# Designing a minibinder against an AIG2-like protein

The target is a gamma-glutamylcyclotransferase AIG2-like domain-containing protein from Gammaproteobacteria.

Target sequence: MKYFAYGSNMSVVRLKERAPSVDKIGVFMLKGHQLRFHKVGKDGSGKCDAYQTTNKDDKLFGALFEITEADKKVLDRVEGLGDGYEEKVVTVKNDSGDVFAALMYYATCTDPSLKPFSWYLNHVVVGAKETNVPAQYLELIQSTQSVDDPDPNRDAKQRAMYR

The 92-residue starting minibinder: MLKLDKLEIVLEYDPETGTTIQFVLEKDKNGKLKAYLVTRDKDGKEKRNPADLTEEQMIKMILDAYRQRGYDEEALKVLEKLLKIFFKKLKK

Predicted starting complex, target first:
């Protein structure tokens, strides 16, 4: 099944820890959505959301993956499907004119005052670079305000996977 | 009465590129229903990709596309009922 990731799961390094049979198809675009860091995280930080807007010209970029049903079940548990995230089918397209229907998680519990931890933003930046999102889109991600995690061991652990 | 062997619905039209995205539900040579997303460029060239979706997922995707076109919730309820009727007829 097709899975569209736009946040920390864009990185194959990170995603394979949860979905070992994942196969990356490429960079794709979703219309009518904007990336937001307003999903309420269990650690009190902001996580990514594909926020659906009223402007059909808004664009969100991400990675399209092929995953198995077994991997999907793991992702549902880890992402907390039904507990802060839900799923929907979206149409995503690339520059070559390919269009796919894909499963995507979106936030159901949000707080626009939240900021991501800097290590979480780093996951999104690494994934966006690996995915080759447009340079202007990457700059928008990199300009996101973040806060340092008060737990320095968690920060170090989360950054170590990219060494 | 018309006997349906496929359903074609335009999901999106991009006036800048002249490109359309269609949802297509049709029977294969074995009579099994298959779903596709089909792009058509301004020159009429098509790309067709399989869509592995449940009926519920297909309906929700179509309703979301119409919502983005500005259809209100009352119109979407009517469209949902019509889609369910079409899917039943297409299965026969």
């Amino acid at each position: 099944m097709k899975y569209f990731a736009y946040g920390s799961n864009m990185s194959v390094v990170r995603l394979k820890e949860r979905a070992p049979s994942v196969d990356k198809i490429g960079v794709f675009m979703l219309k009518g959505h904007q990336l937001r860091f307003h999903k309420v995280g269990k650690d009190g930080s902001g996580k990514c959301d594909a926020y659906q807007t009223t402007n059909k010209d808004d664009k969100l970029f991400g990675a399209l993956f092929e995953i198995t049903e077994a991997d999907k079940k793991v992702l549902d548990r880890v992402e907390g499907l039904g507990d802060g995230y839900e799923e929907k089918v979206v149409t995503v397209k690339n520059d070559s004119g390919d269009v796919f229907a894909a499963l995507m998680y979106y936030a159901t519990c949000t707080d626009p005052s939240l900021k991501p931890f800097s290590w979480y933003l780093n996951h999104v930046v690494v994934g966006a670079k690996e995915t080759n999102v447009p340079a202007q889109y990457l700059e928008l991600i990199q300009s996101t305000q973040s806060v340092d995690d008060p737990d320095p061991n968690r920060d170090a652990k989360q950054r170590a996977m990219y060494r | 009465m018309l006997k349906l062997d496929k359903l074609e619905i335009v999901l999106e039209y991009d006036p800048e590129t002249g490109t359309t995205i269609q949802f297509v539900l049709e029977k294969d040579k074995n009579g099994k229903l298959k779903a596709y997303l089909v792009t058509r460029d301004k020159d009429g060239k098509e790309k067709r990709n399989p869509a592995d979706l449940t009926e519920e997922q297909m309906i929700k995707m179509i309703l979301d596309a119409y919502r983005q076109r500005g259809y209100d919730e009352e119109a979407l309820k009517v469209l949902e009922k019509l889609l369910k009727i079409f899917f039943k007829k297409l299965k026969k």

The site lies mostly on target strands, where Val89, Thr91, Val99, Phe100 and Ala101 offer a largely nonpolar surface, accompanied by charged Lys31, Lys93 and Asp98.

Binding has not been measured; every structure and outcome here is computed. Each step modifies the running best, initially the starting design. Below, residues belong to the binder unless marked as the target's.

## Step 1: glutamate in place of Ala51, tyrosine in place of Gln68

Ala51 grazes target Ala101, and Gln68 grazes target Gln52. Gain, loss or no change?

Prediction: Loss. Both newcomers form hydrogen bonds, but Thr39, Lys47 and Asn49 lose contacts, which may outweigh the additions.

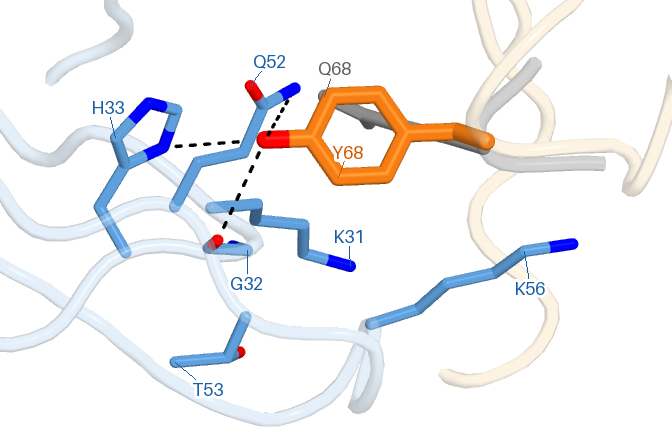
Tyrosine (orange) in place of Gln68 (gray), with target Gly32, His33, Gln52 and Lys56 (blue). Dashes in these pictures mark polar contacts in a single prediction; the text counts only contacts that most of the models share.

## Step 2: isoleucine in place of Glu12, tryptophan in place of Gln57

Glu12 forms salt bridges with target Lys31 and Lys93; Gln57 touches target Val89. How does this variant compare?

Prediction: It probably falls far below the running best. Trp57 spreads across a target strand, but Ile12 cannot pair with the lysines, a plausible cost.

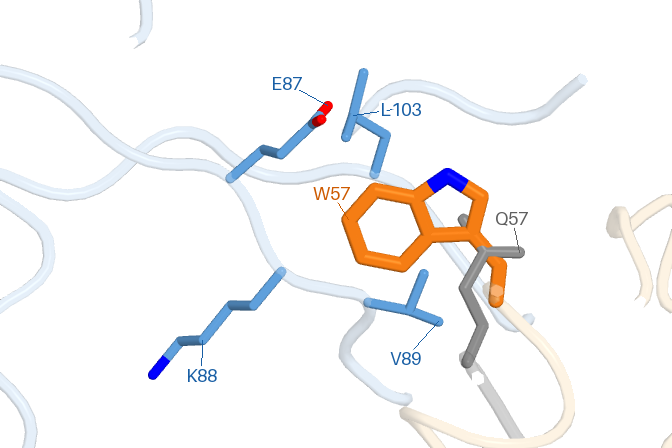
Tryptophan in place of Gln57, with target Glu87, Lys88, Val89 and Leu103.

## Step 3: tryptophan in place of Glu12

Here that first-strand glutamate changes alone. Does the binder hold on more or less avidly?

Prediction: Less avidly, it seems. Trp12 rests against target Lys56, apparently a poor exchange for the salt bridges.

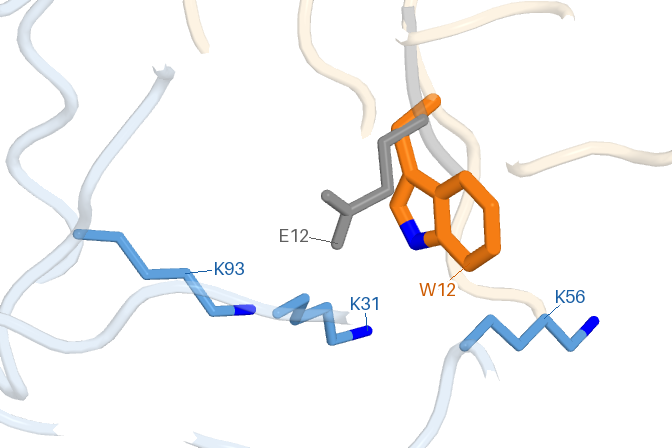
Tryptophan in place of Glu12, with target Lys31, Lys56 and Lys93.

## Step 4: alanine in place of Asp14

Asp14, on the same strand, also pairs with target Lys31. Does alanine enhance binding?

Prediction: No, it reduces modelled binding. Ala14 makes no lasting contact, suggesting that this charge matters too.

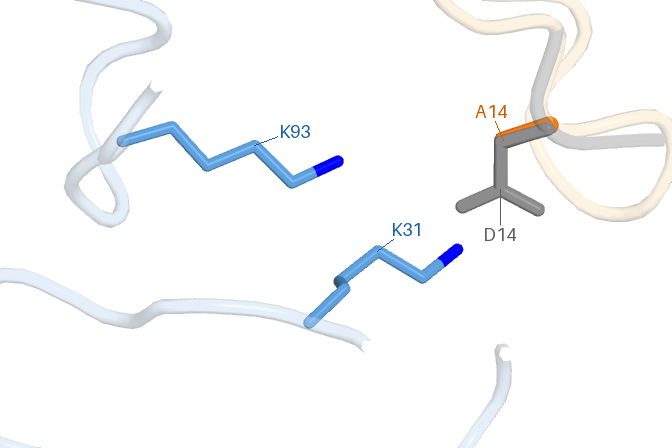
Alanine in place of Asp14, with target Lys31 and Lys93.

## Step 5: glutamine in place of Glu12, phenylalanine in place of Asn49

Glu12 pairs with the target lysines. Asn49, on the fourth strand, hydrogen-bonds to the target's Val99 backbone and touches its Phe100. Do these substitutions help or hurt?

Prediction: They hurt greatly. The binder docks differently, with Gln12 against target Met1 and Phe49 against target Lys88 and Val89. The original polar contacts may help set its orientation.

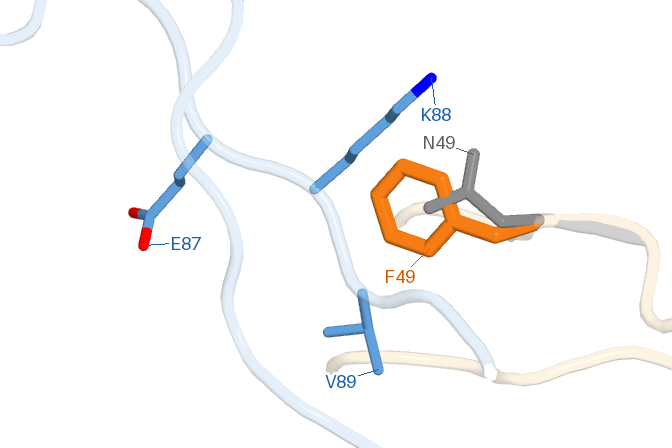
Phenylalanine in place of Asn49, with target Glu87, Lys88 and Val89, the old binder overlaid on the new pose.

## Step 6: threonine in place of Ile21, lysine in place of Leu37

Both strand residues touch target Val99; Leu37 also meets target Thr91, Phe100 and Ala101. Gain, loss or no change?

Prediction: A large loss. The binder has no reliable placement, perhaps because polar and charged side chains suit this nonpolar patch poorly.

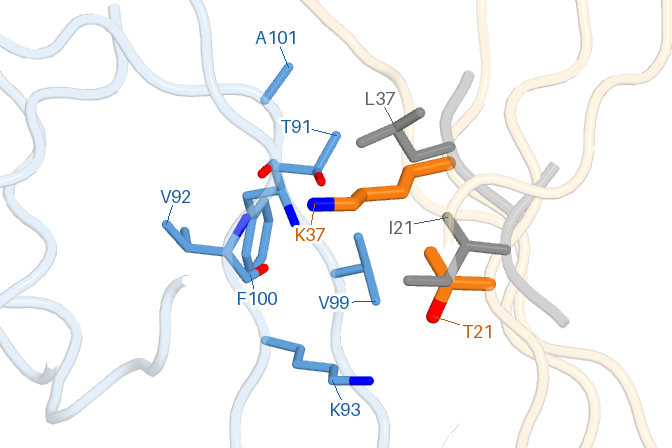
Threonine and lysine in place of Ile21 and Leu37, overlaid on the earlier pose, with target Thr91, Val99, Phe100 and Ala101.

## Step 7: glycine in place of Leu53, arginine in place of Met61

Loop residue Leu53 touches target Val89 and Ala101; Met61, on the first helix, shares that valine. How does this variant compare?

Prediction: It probably underperforms the running best. Arg61 still reaches the valine, but Gly53 loses contact and Asp14 loses its salt bridge. New hydrogen bonds elsewhere apparently cannot compensate.

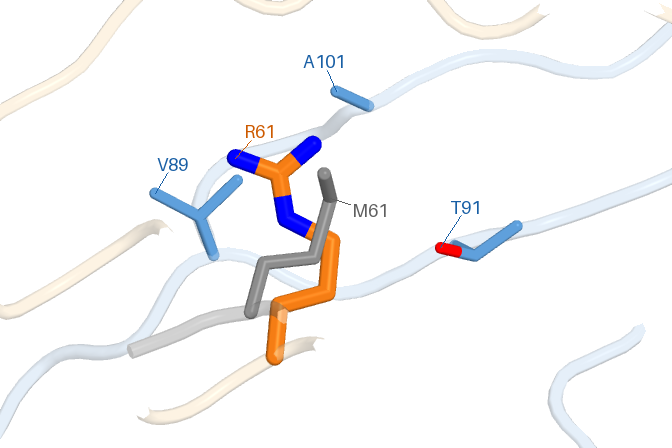
Arginine in place of Met61, with target Val89, Thr91 and Ala101.

## Step 8: glutamine in place of Asn49, asparagine in place of Gln57

Asn49 bonds to the target's Val99 backbone, and Gln57 touches target Val89. With their lengths exchanged, is binding more or less avid?

Prediction: Less avid, it seems. Asn57 keeps its contact, while Gln49 bonds to target Asp98 instead. The longer amide may fit the backbone less well.

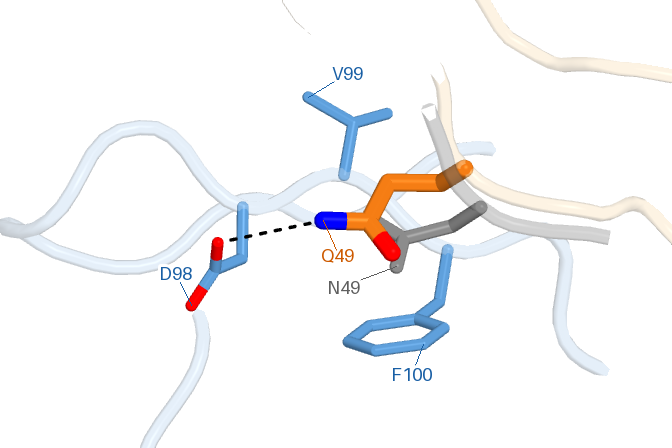
Glutamine in place of Asn49, with target Asp98, Val99 and Phe100.

## Step 9: asparagine in place of Asp14, arginine in place of Asn49

Asp14 pairs with target Lys31; Asn49 meets target Val99 and Phe100. Does this variant enhance binding?

Prediction: No, expected binding drops sharply. Arg49 keeps those contacts and adds a salt bridge to target Asp98, but Asn14 only grazes the lysine. That lost pairing may contribute, as may contacts lost by Thr39, Lys47 and Leu53.

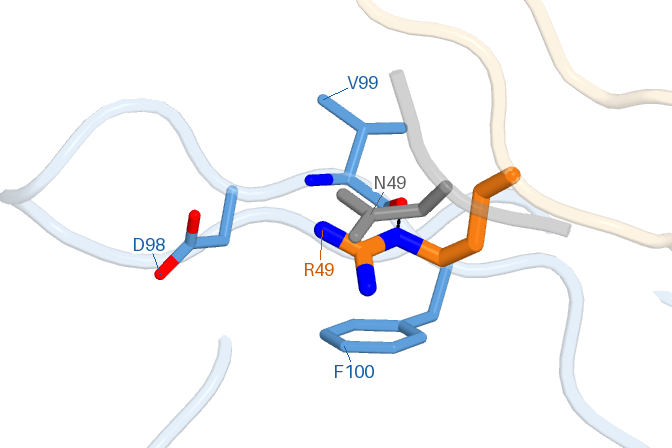
Arginine in place of Asn49, with target Asp98, Val99 and Phe100.

## Step 10: valine in place of Leu11, phenylalanine in place of Met61

Leu11, on the first strand, brushes target Thr91; Met61 lies against target Val89. Do these substitutions help or hurt?

Prediction: They help, and both enter the running best. Val11 remains peripheral, while Phe61 covers target Val89 and Thr91, and Gln57 shifts to target Leu103. The ring's broader coverage may explain the gain, though neither substitution is tested alone.

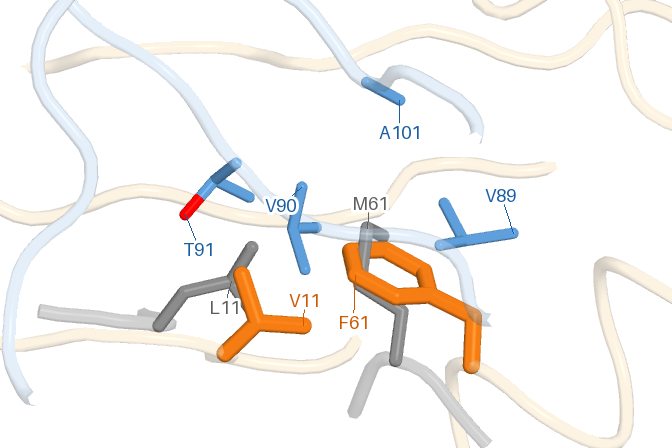
Valine and phenylalanine in place of Leu11 and Met61, with target Val89 and Thr91.

## Step 11: threonine in place of Gln57

Gln57, on the first helix, now touches target Leu103. Gain, loss or no change?

Prediction: A large loss. Thr57 meets target Val89 instead, and Glu16 approaches the similarly charged target Asp57. Shorter reach and threonine's poor fit in helices could both contribute.

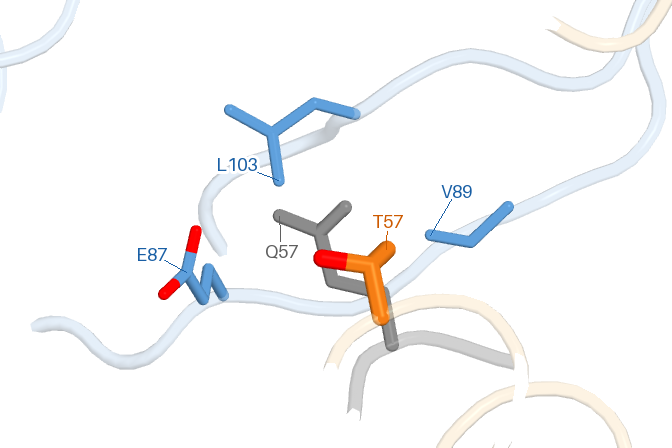
Threonine in place of Gln57, with target Glu87, Val89 and Leu103.

## Step 12: isoleucine in place of Leu37

Leu37, on the third strand, now contacts target Thr91, Phe100 and Ala101. How does its isomer compare?

Prediction: It probably outperforms the running best, and is carried forward. Ile37 settles against target Val99 and Ala101. The contacts alone do not explain the gain, but branching near the backbone generally suits strands.

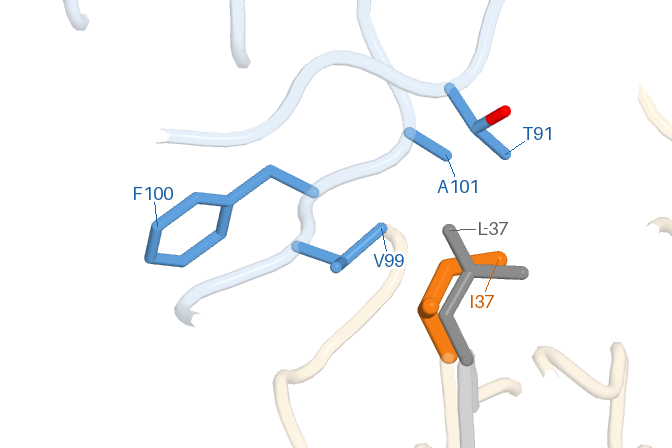
Isoleucine in place of Leu37, with target Thr91, Val99, Phe100 and Ala101.

## Step 13: lysine in place of Ile85

Ile85, on the second helix, has no persistent target contact. Is binding more or less avid with lysine?

Prediction: Apparently neither; computed binding looks about the same. Lys85 also stays off the interface, and is not kept.

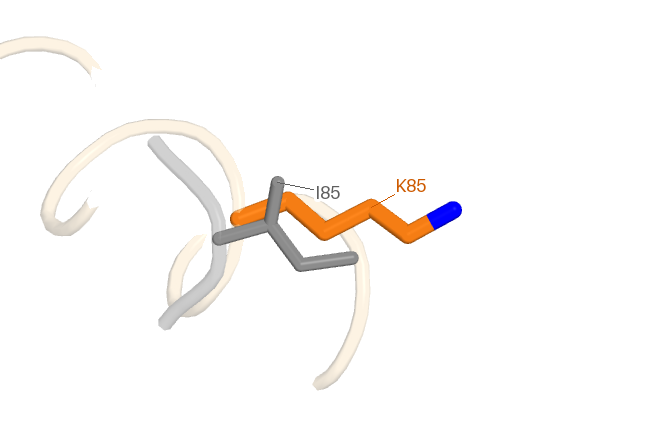
Lysine in place of Ile85, with no target residue nearby.

## Step 14: histidine in place of Asp52, tyrosine in place of Phe87

Loop residue Asp52 touches target Met1 and lies near the acidic target Glu66; Phe87 is outside the interface. Does this variant enhance binding?

Prediction: No, modelled binding is essentially unaltered, and neither substitution is kept. His52 retains the methionine contact without the like-charge pairing, suggesting that the repulsion costs little.

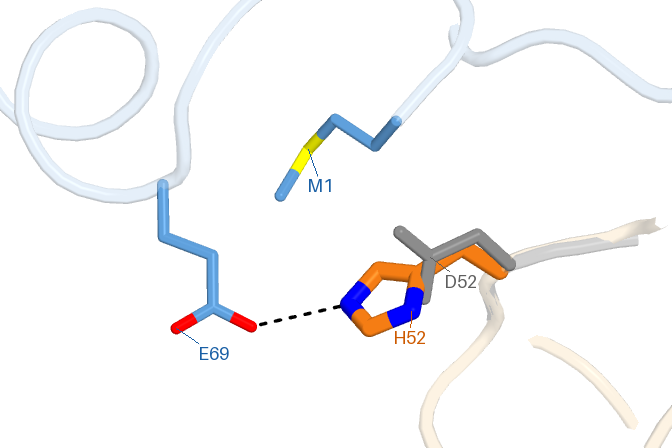
Histidine in place of Asp52, with target Met1 and Glu69.

## Step 15: phenylalanine in place of Leu2, glutamine in place of Lys92

These residues, at opposite ends of the chain, have no lasting target contact. Does replacing them help or hurt?

Prediction: Neither, presumably because the replacements also leave the target alone. The running best stands.

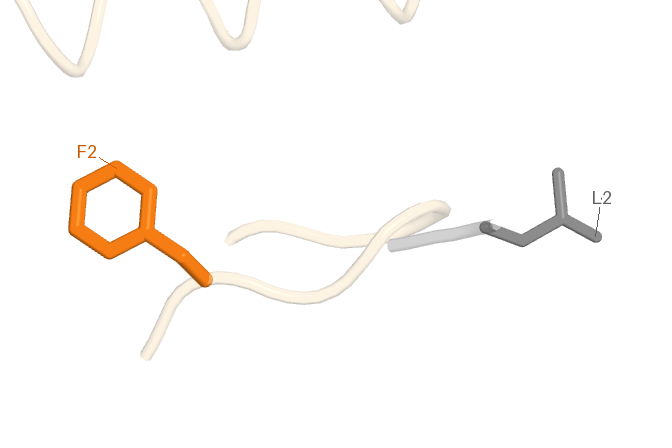
Phenylalanine in place of Leu2, the old binder overlaid on the new pose, with no target residue nearby.

## Step 16: leucine in place of Lys47, methionine in place of Phe61

Lys47, on the fourth strand, pairs with target Asp98 and bonds to the target's Ser96 backbone. Phe61 covers target Val89 and Thr91. Gain, loss or no change?

Prediction: Loss. Leu47 merely skims target Gly97, Met61 reaches only target Val89, and Glu12 trades its bridge to target Lys31 for a hydrogen bond to target Thr91. Either substitution could be responsible.

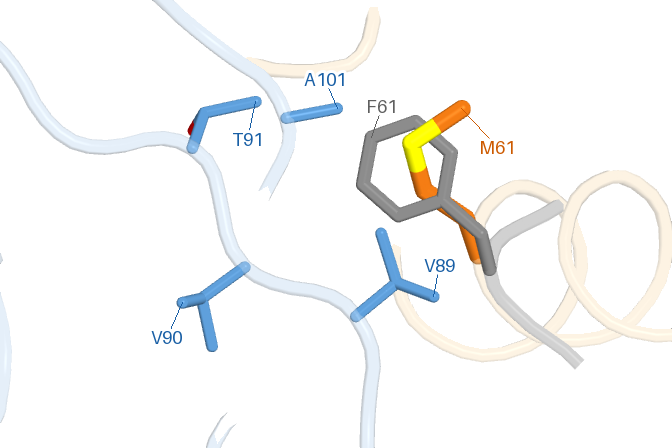
Methionine in place of Phe61, with target Val89 and Thr91.

## What this target wants

The overall best comes from step 12, with valine in place of Leu11, isoleucine in place of Leu37 and phenylalanine in place of Met61. It is predicted to be far better than the start, with a confidently modelled interface.

Final sequence: MLKLDKLEIVVEYDPETGTTIQFVLEKDKNGKLKAYIVTRDKDGKEKRNPADLTEEQMIKFILDAYRQRGYDEEALKVLEKLLKIFFKKLKK

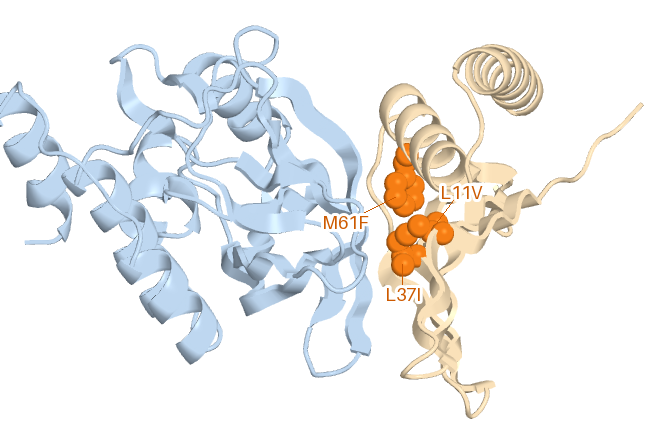
The final complex, with the target pale blue, the binder pale orange and the substituted side chains as orange spheres.

The predictions favor a nonpolar center: Ile21 and Ile37 against target Val99, and Leu53 and Phe61 against target Val89. Isoleucine's advantage at position 37 is tested alone, whereas Phe61 arrives together with Val11.

Around that center, they favor acidic side chains at positions 12 and 14, facing target Lys31 and Lys93, and glutamine at 57, reaching target Leu103. Paired substitutions also suggest keeping Lys47 for target Asp98 and the short amide of Asn49 for the target's Val99 backbone.

They disfavor removing either acid, putting threonine at 57, or placing polar and charged residues in the center. Extra contacts do not pay off here when existing salt bridges or backbone hydrogen bonds are lost in several places, and the substitutions tried outside the interface make little predicted difference.